# Mutating a nanobody against a Paenibacillus carrier domain-containing protein

The target was a carrier domain-containing protein from Paenibacillus, possibly just one domain of it.

Target sequence: MNKPLKQQELISYIAEETQADRDSITLVLKYEEAYINNAKADVKGEVEIDMDDLVDYVLSRRDIKLDEMTVEAILEAEMDFLMDQGLASYED

Starting nanobody, numbered sequentially along the chain: EVQLVESGGGLVQPGRSLTLSCAASGFTLSLYAAGWYRQAPGKQRELVAAIFYDKIKYADSVKGRFTISRDNAKNSIYLQMNSLRPEDTALYYCAAAEPSSFPEYWGQGTQVTVSS

Predicted structure:
């Protein structure tokens, strides 16, 4: 099953920036997506993601073996990619 | 249905201030990575400032002079630009991207010209 090209580039960027392994990064991003989708489904009053709450949600997953600082670093690297690197790489 | 609309650009003298606004419709901006990008003639588009959840990032060239903010009730982001310089002259774009699927949305741009 093929991943989108942009997703593969994102995971590689995060791995390089954080030194976390690709499986751990994929798992964190999976739980981020689940958290966002639950926020969309809870339509009333839910208009903002609190980063601390997201990090706590990811850390609470049974198969997450990462510490808080590593989860934060993964999510911050995702932010850097989306806002700085990823958009620039597709302009051409 | 999805739309980003920038406003607030104009011609200003060096050292002055300007506030840009970006209103989003068709999606909830606070769930997206969103920010301001600029492109001067003959140059590549570059990040100015971005907000992702409750985290903020600035380009080094604007730190201390520009401030991004978000008003979730108005589904909008803003860019306060202080101490403007001629090199800040550019077309400023509002943009947003969904973290999990990477859809990208861009506004039409608003021109900022800093000149005597």
């Amino acid at each position: 099953m093929n991943k989108p090209l942009k997703q593969q580039e994102l995971i590689s960027y995060i791995a390089e920036e954080t030194q976390a392994d690709r499986d751990s990064i994929t798992l964190v991003l999976k739980y981020e997506e689940a958290y966002i989708n639950n926020a969309k489904a809870d339509v009333k009053g839910e208009v903002e993601i609190d980063m601390d709450d997201l990090v706590d949600y990811v850390l609470s997953r049974r198969d997450i073996k990462l510490d808080e600082m590593t989860v934060e670093a993964i999510l911050e690297a995702e932010m850097d990619f989306l806002m700085d690197q990823g958009l620039a790489s597709y302009e051409d | 249905e999805v739309q980003l609309v920038e406003s607030g650009g104009g011609l200003v003298q060096p050292g002055r201030s300007l506030t840009l606004s970006c209103a989003a419709s068709g999606f909830t901006l606070s769930l997206y990575a969103a920010g301001w990008y600029r492109q001067a003639p003959g140059k590549q588009r570059e990040l100015v400032a971005a907000i992702f959840y409750d985290k903020i990032k600035y380009a080094d060239s604007v730190k201390g002079r520009f401030t991004i903010s978000r008003d979730n009730a108005k589904n909008s982001i803003y860019l306060q630009m202080n101490s403007l310089r001629p090199e800040d002259t550019a077309l400023y774009y509002c943009a947003a991207a969904e973290p999990s699927s990477f859809p990208e949305y861009w506004g039409q741009g608003t021109q900022v010209t800093v000149s005597s």

All structures here were computed, and the binding outcomes are predictions drawn from them rather than measurements.

## Step 1: P99G

Binder P99, in CDR3, rested against target I36. The P99G variant's predicted affinity was maintained, and the starting design remained the incumbent. Glycine only grazed I36, suggesting that the proline contact contributed little at this stage.

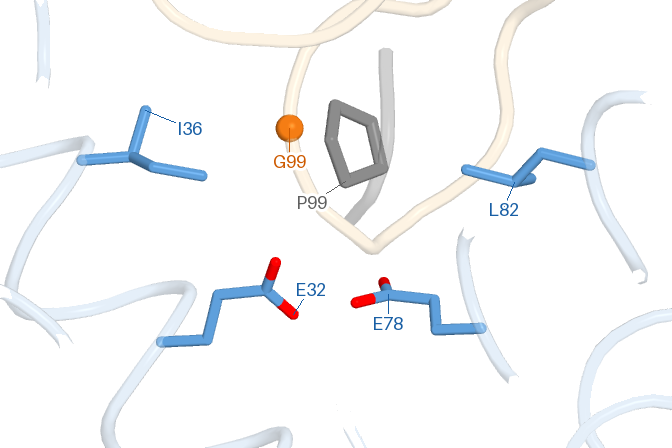
P99G near target E32, I36, E78 and L82, with the old side chain gray, the new one orange and target residues blue. In every panel, a dashed line is a polar contact in that particular model; the text counts only contacts that most of the models share.

## Step 2: F102E

In CDR3, F102 lay against target K6, F81 and L82. F102E was expected to leave binding as it was, and was not kept. Glutamate formed a salt bridge with K6, which may have offset the lost hydrophobic packing.

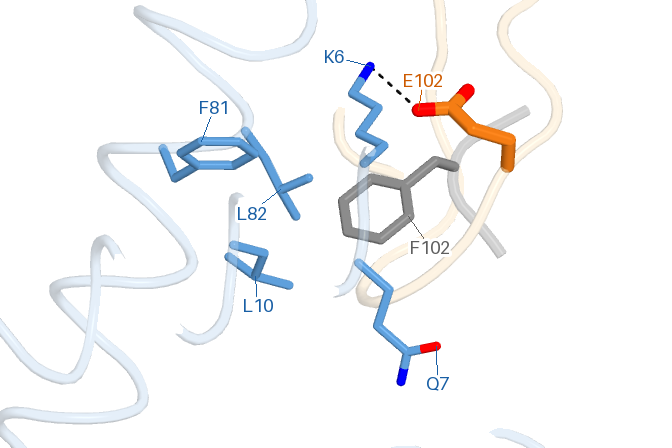
F102E beside target K6, F81 and L82.

## Step 3: F102Q

Glutamine replaced the same ring on target K6, F81 and L82. The binding outlook was likely neutral, so the incumbent stood. Q102 retained only the K6 contact, hinting that a polar residue could serve here if it still reached that lysine.

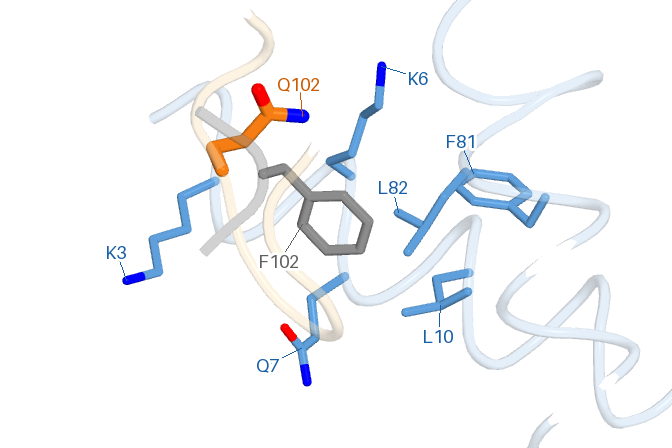
F102Q beside target K6, F81 and L82.

## Step 4: F52L + E104D

Consider shortening both CDR2's F52, which touched target M79, and CDR3's E104, which paired with target K6. Predicted affinity was neither raised nor lowered, and neither mutation was kept. Both contacts survived, probably because each replacement preserved the original chemistry.

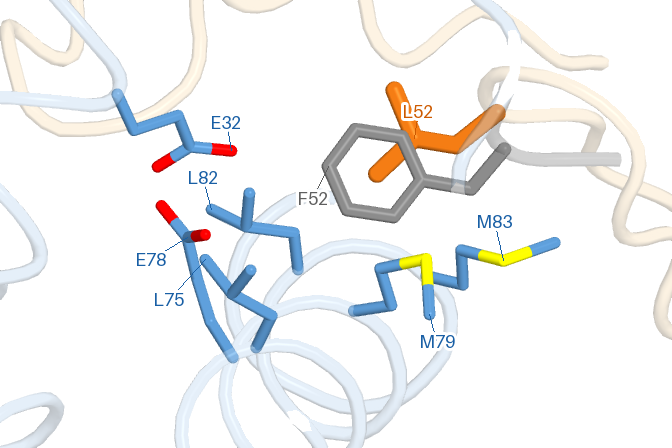
F52L near target M79, L82 and M83.

## Step 5: E98R + S100N

In CDR3, E98 formed a salt bridge with target K40, while S100 brushed target Q7 and E33. The double variant's predicted affinity increased, making it the incumbent.

R98 paired with target E33 and hydrogen-bonded to target N37, while N100 made only marginal contact. A long, positive side chain plausibly suited this helix face, although this step could not separate the two mutations.

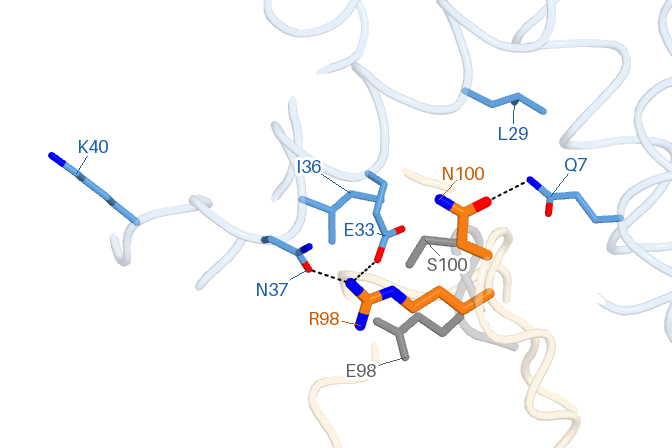
E98R + S100N with target Q7, E33, N37 and K40.

## Step 6: L31I + F52M

CDR1's L31 touched target I36, V47 and I49, and CDR2's F52 touched target M79, L82 and M83. The pair was expected to leave binding unchanged and was dropped. M52 preserved the ring's contacts, whereas I31 held only I49. The mutations could have been individually neutral or have cancelled out.

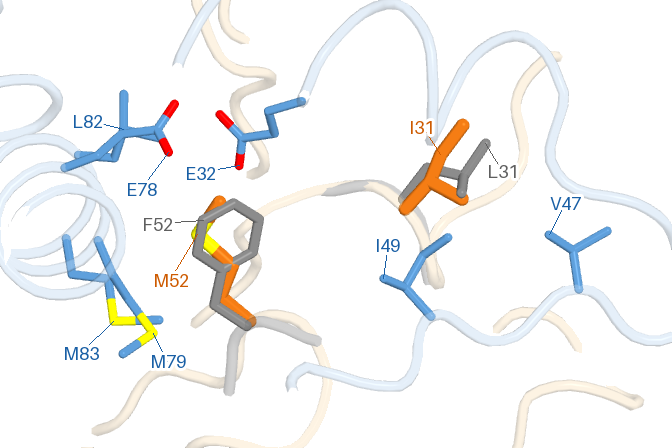
L31I + F52M with target V47, I49, M79, L82 and M83.

## Step 7: A97V

CDR3's A97 sat against target L87. The binding outlook for A97V was likely positive, and it joined E98R + S100N in the incumbent. Valine reached target L82 as well as L87, so its extra methyl groups probably filled this hydrophobic patch more fully.

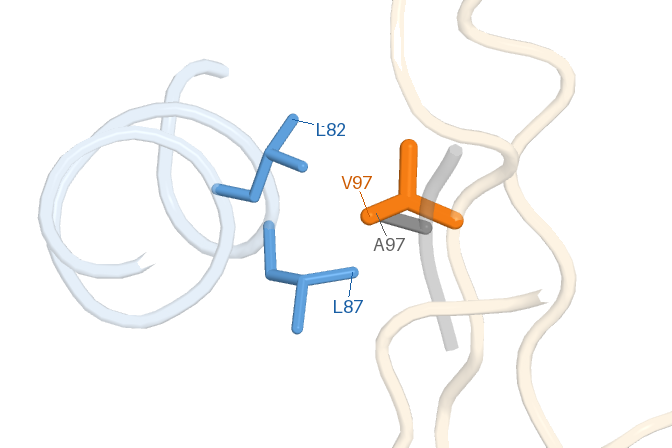
A97V beside target L82 and L87.

## Step 8: V97P

Consider proline in place of the new valine, which contacted target L82 and L87. Relative to the incumbent, predicted affinity was sharply lowered, so valine stayed. P97 lost L87, and binder F102 lost target K6 and Q7. Proline's constrained backbone and missing amide hydrogen may have distorted CDR3.

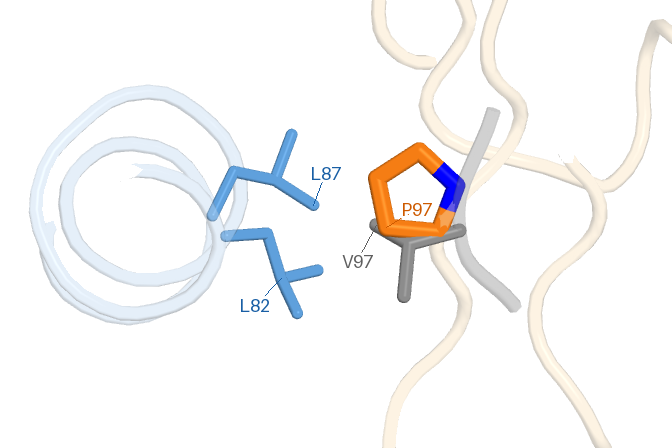
V97P beside target L82 and L87.

## Step 9: L31F

Binder L31 nestled among target I36, V47 and I49. The L31F variant's predicted affinity decreased greatly, and leucine was retained.

The ring touched the same residues, but the binder's framework lost both R70's salt bridge and N72's hydrogen bond to target E48. Accommodating the extra bulk probably shifted this neighbouring part of the interface.

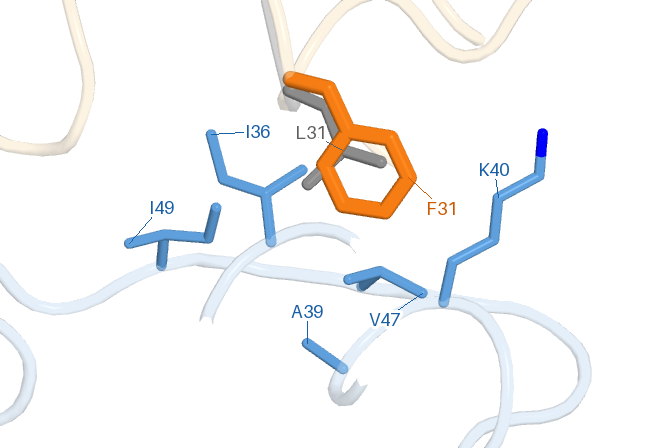
L31F among target I36, V47 and I49.

## Step 10: D54H

CDR2's D54 hydrogen-bonded to the backbone of target M51, despite sitting near the like-charged target D50. D54H was expected to weaken binding and was discarded. Histidine made only glancing contacts, and binder K57 lost its salt bridge to target D80. Removing the charge repulsion apparently did not repay losing that bridge and the backbone bond.

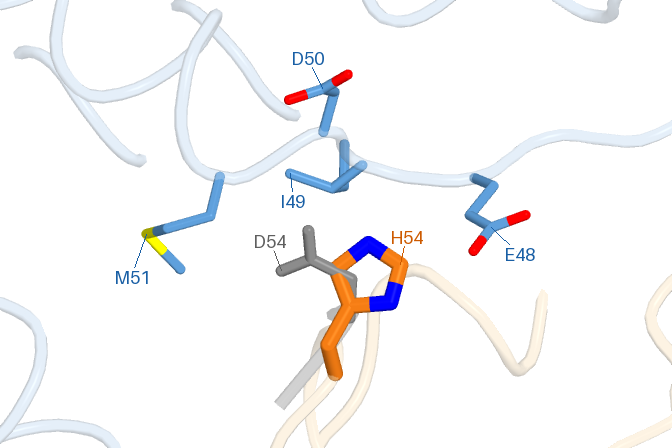
D54H near target E48, I49, D50 and M51.

## Step 11: F102Y

By now, binder F102 touched target K6, Q7, L10 and L82. The binding outlook for F102Y was likely negative, so the incumbent held. Tyrosine contacted only target K3, suggesting that its hydroxyl fitted poorly and displaced the ring.

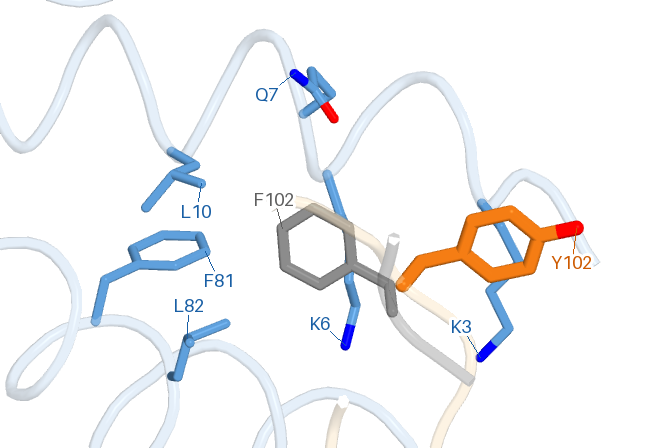
F102Y with target K3, K6, Q7, L10 and L82.

## Step 12: R98E

Consider reverting binder R98, which engaged target E33 and N37, while retaining N100. Predicted affinity was lowered, and arginine stayed.

Glutamate recovered its salt bridge to target K40, but binder N100 lost the hydrogen bonds it had by then formed to target Q7 and the L29 backbone. This reversion supported a contribution from arginine itself, perhaps partly through positioning the loop.

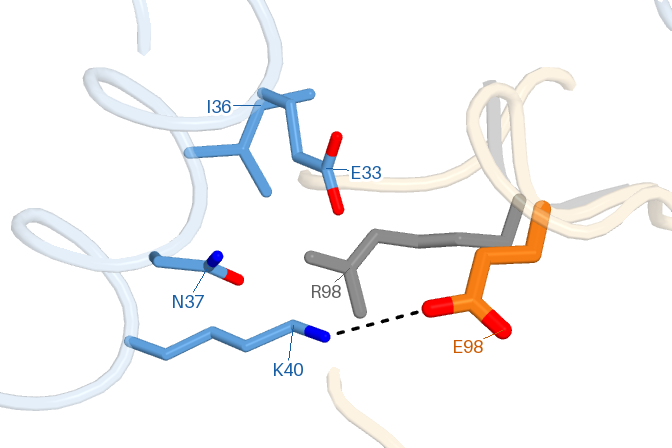
R98E near target E33, N37 and K40.

## Step 13: F102L

Leucine replaced the binder's ring against target K6, Q7, L10 and L82. The variant's predicted affinity decreased, and it was set aside. L102 found no stable contact, so hydrophobicity alone seemed insufficient. The tolerated glutamate and glutamine had both reached K6, though in an earlier version of CDR3.

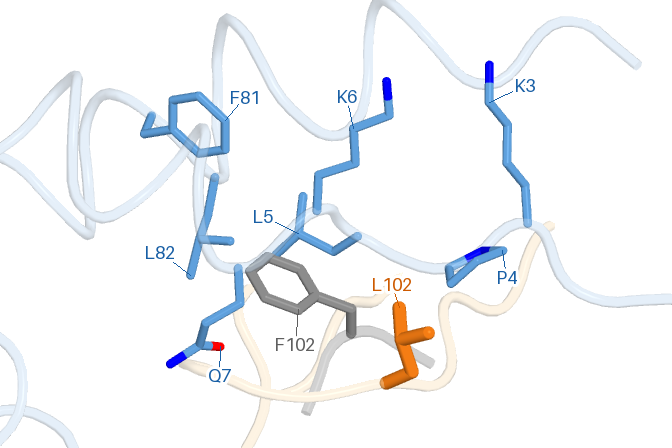
F102L near target K6, Q7, F81 and L82.

## Step 14: A50R + F102N

CDR2's A50 touched target M83, while binder F102 occupied its site between target K6 and L82. The pair was expected to weaken binding and was not adopted.

R50 kept M83, reached target M79 and formed a salt bridge with target D80, but N102 had no lasting contact. Vacating the ring's site may have outweighed those gains, though neither mutation was tested alone.

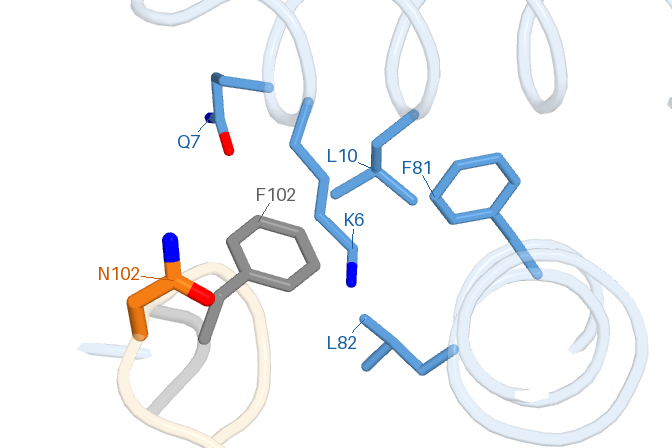
F102N near target K6, Q7, L10 and L82.

## Step 15: T28V + A96I

CDR1's T28 leaned on target V47, and CDR3's A96 had no stable target partner. The binding outlook was likely negative, so both were left unchanged. V28 still touched V47, and I96 gained nothing. Binder A73 lost target E46, but the contacts offered no clear explanation.

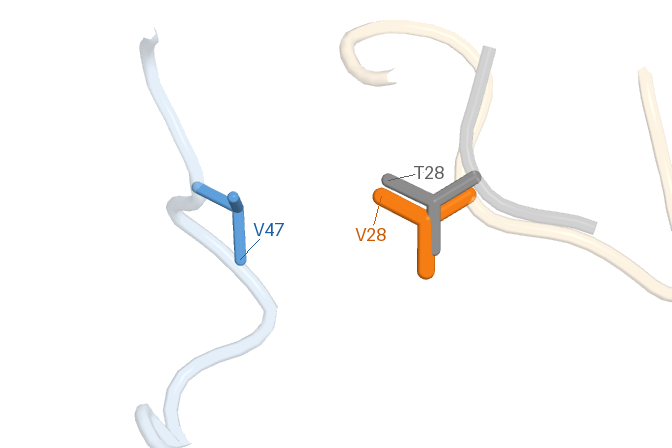
T28V beside target V47.

## Step 16: K55Y + S101K

Consider changing CDR2's K55, which lay along target M51 and M79, together with CDR3's S101, which skimmed target K3 and E33. Predicted affinity fell far below the incumbent's, and both mutations were dropped.

Y55 added contact with target E76. K101 paired with E33 but approached the positive K3, and binder R70 lost its bridge to target E48. Repulsion and the broken bridge may both have contributed.

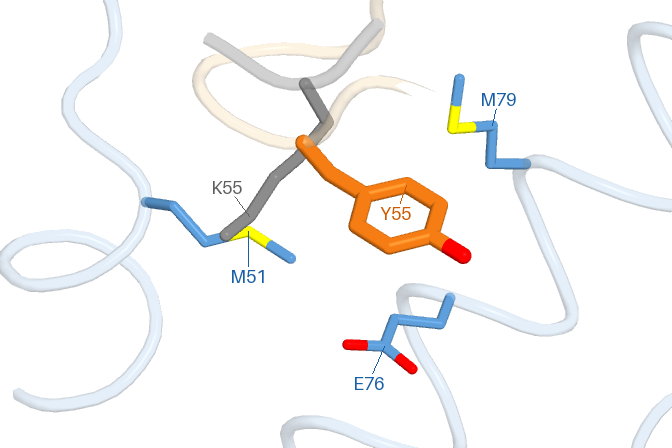
K55Y with target M51, E76 and M79.

## Step 17: D54E

This mutation lengthened binder D54, the partner of target M51's backbone. The variant's predicted affinity decreased, so aspartate stayed. Glutamate kept the hydrogen bond, but binder R70 again lost target E48. The longer side chain may have preserved one interaction at its neighbour's expense.

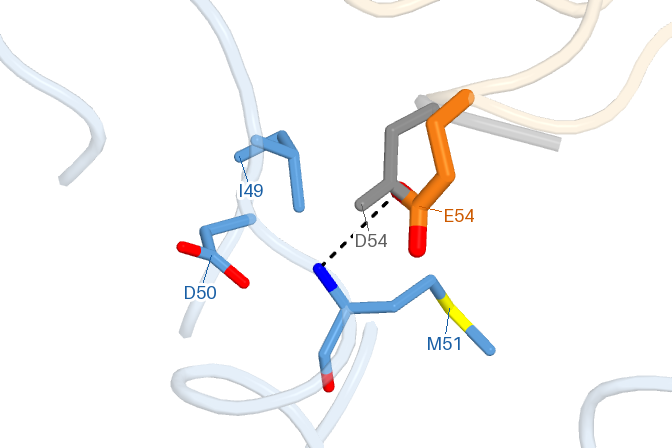
D54E near target I49, D50 and M51.

## Step 18: F52M

Binder F52, now against target M79 and L82, was changed on its own. F52M was expected to improve binding and entered the incumbent.

M52 kept only M79, which binder K57 now also touched. The contacts did not clearly explain the gain, though flexible methionine may have fitted more comfortably. In step 6, L31I or the absence of V97 could have masked this benefit.

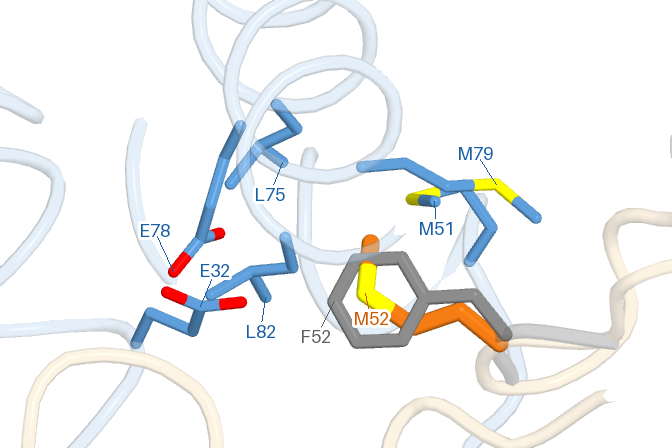
F52M near target L75, E78, M79 and L82.

## Step 19: G35F

G35, at the end of CDR1, scarcely reached target M83. The binding outlook for G35F was likely neutral, and glycine stayed. The ring contacted target L82 and M83, but binder A33 lost both and binder Y37 lost its packing against M83. The new contacts apparently just replaced existing ones.

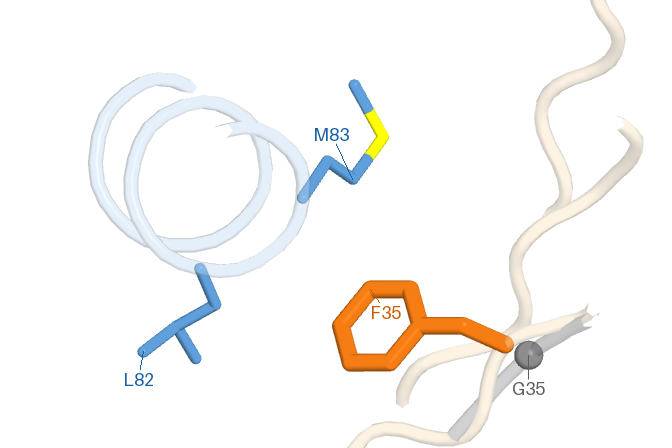
G35F beside target L82 and M83.

## The final design and what this target wants

The best design carried F52M + A97V + E98R + S100N. It was predicted to bind far better than the start, with a confidently modelled interface.

Final sequence: EVQLVESGGGLVQPGRSLTLSCAASGFTLSLYAAGWYRQAPGKQRELVAAIMYDKIKYADSVKGRFTISRDNAKNSIYLQMNSLRPEDTALYYCAAVRPNSFPEYWGQGTQVTVSS

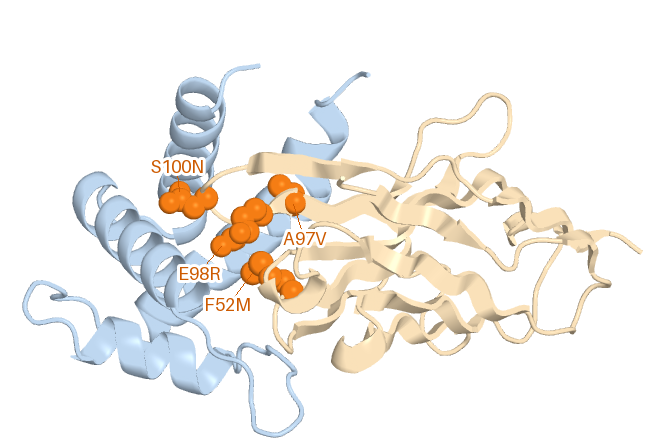
The final complex, with the target pale blue, the binder pale orange and the side chains of F52M + A97V + E98R + S100N as orange spheres.

The predictions favored well-fitted hydrophobic side chains over target M79, L82, M83 and L87, particularly methionine at binder position 52 and valine at 97, supported by A33, Y37, L47, A50 and W106. Around target I36 and I49, they favored leucine at binder position 31. Binder Y53 also covered that patch and hydrogen-bonded to target E32, but was never varied.

Among polar contacts, they favored a short aspartate at binder position 54 for target M51's backbone, and arginine at 98, which in the final model retained its bond to target N37 but not its E33 bridge. Binder N100 bonded to target Q7, E33 and E78, while binder K55 and K57 paired with the acidic target E76, D80 and D84. At binder position 102, nothing tested beat phenylalanine, and only replacements that still touched target K6 were tolerated.

The predictions disfavored proline at binder position 97, phenylalanine at 31, glutamate at 98, and histidine or glutamate at 54. They also argued for protecting the framework contacts: every variant that broke binder R70's salt bridge to target E48 was predicted to bind more weakly.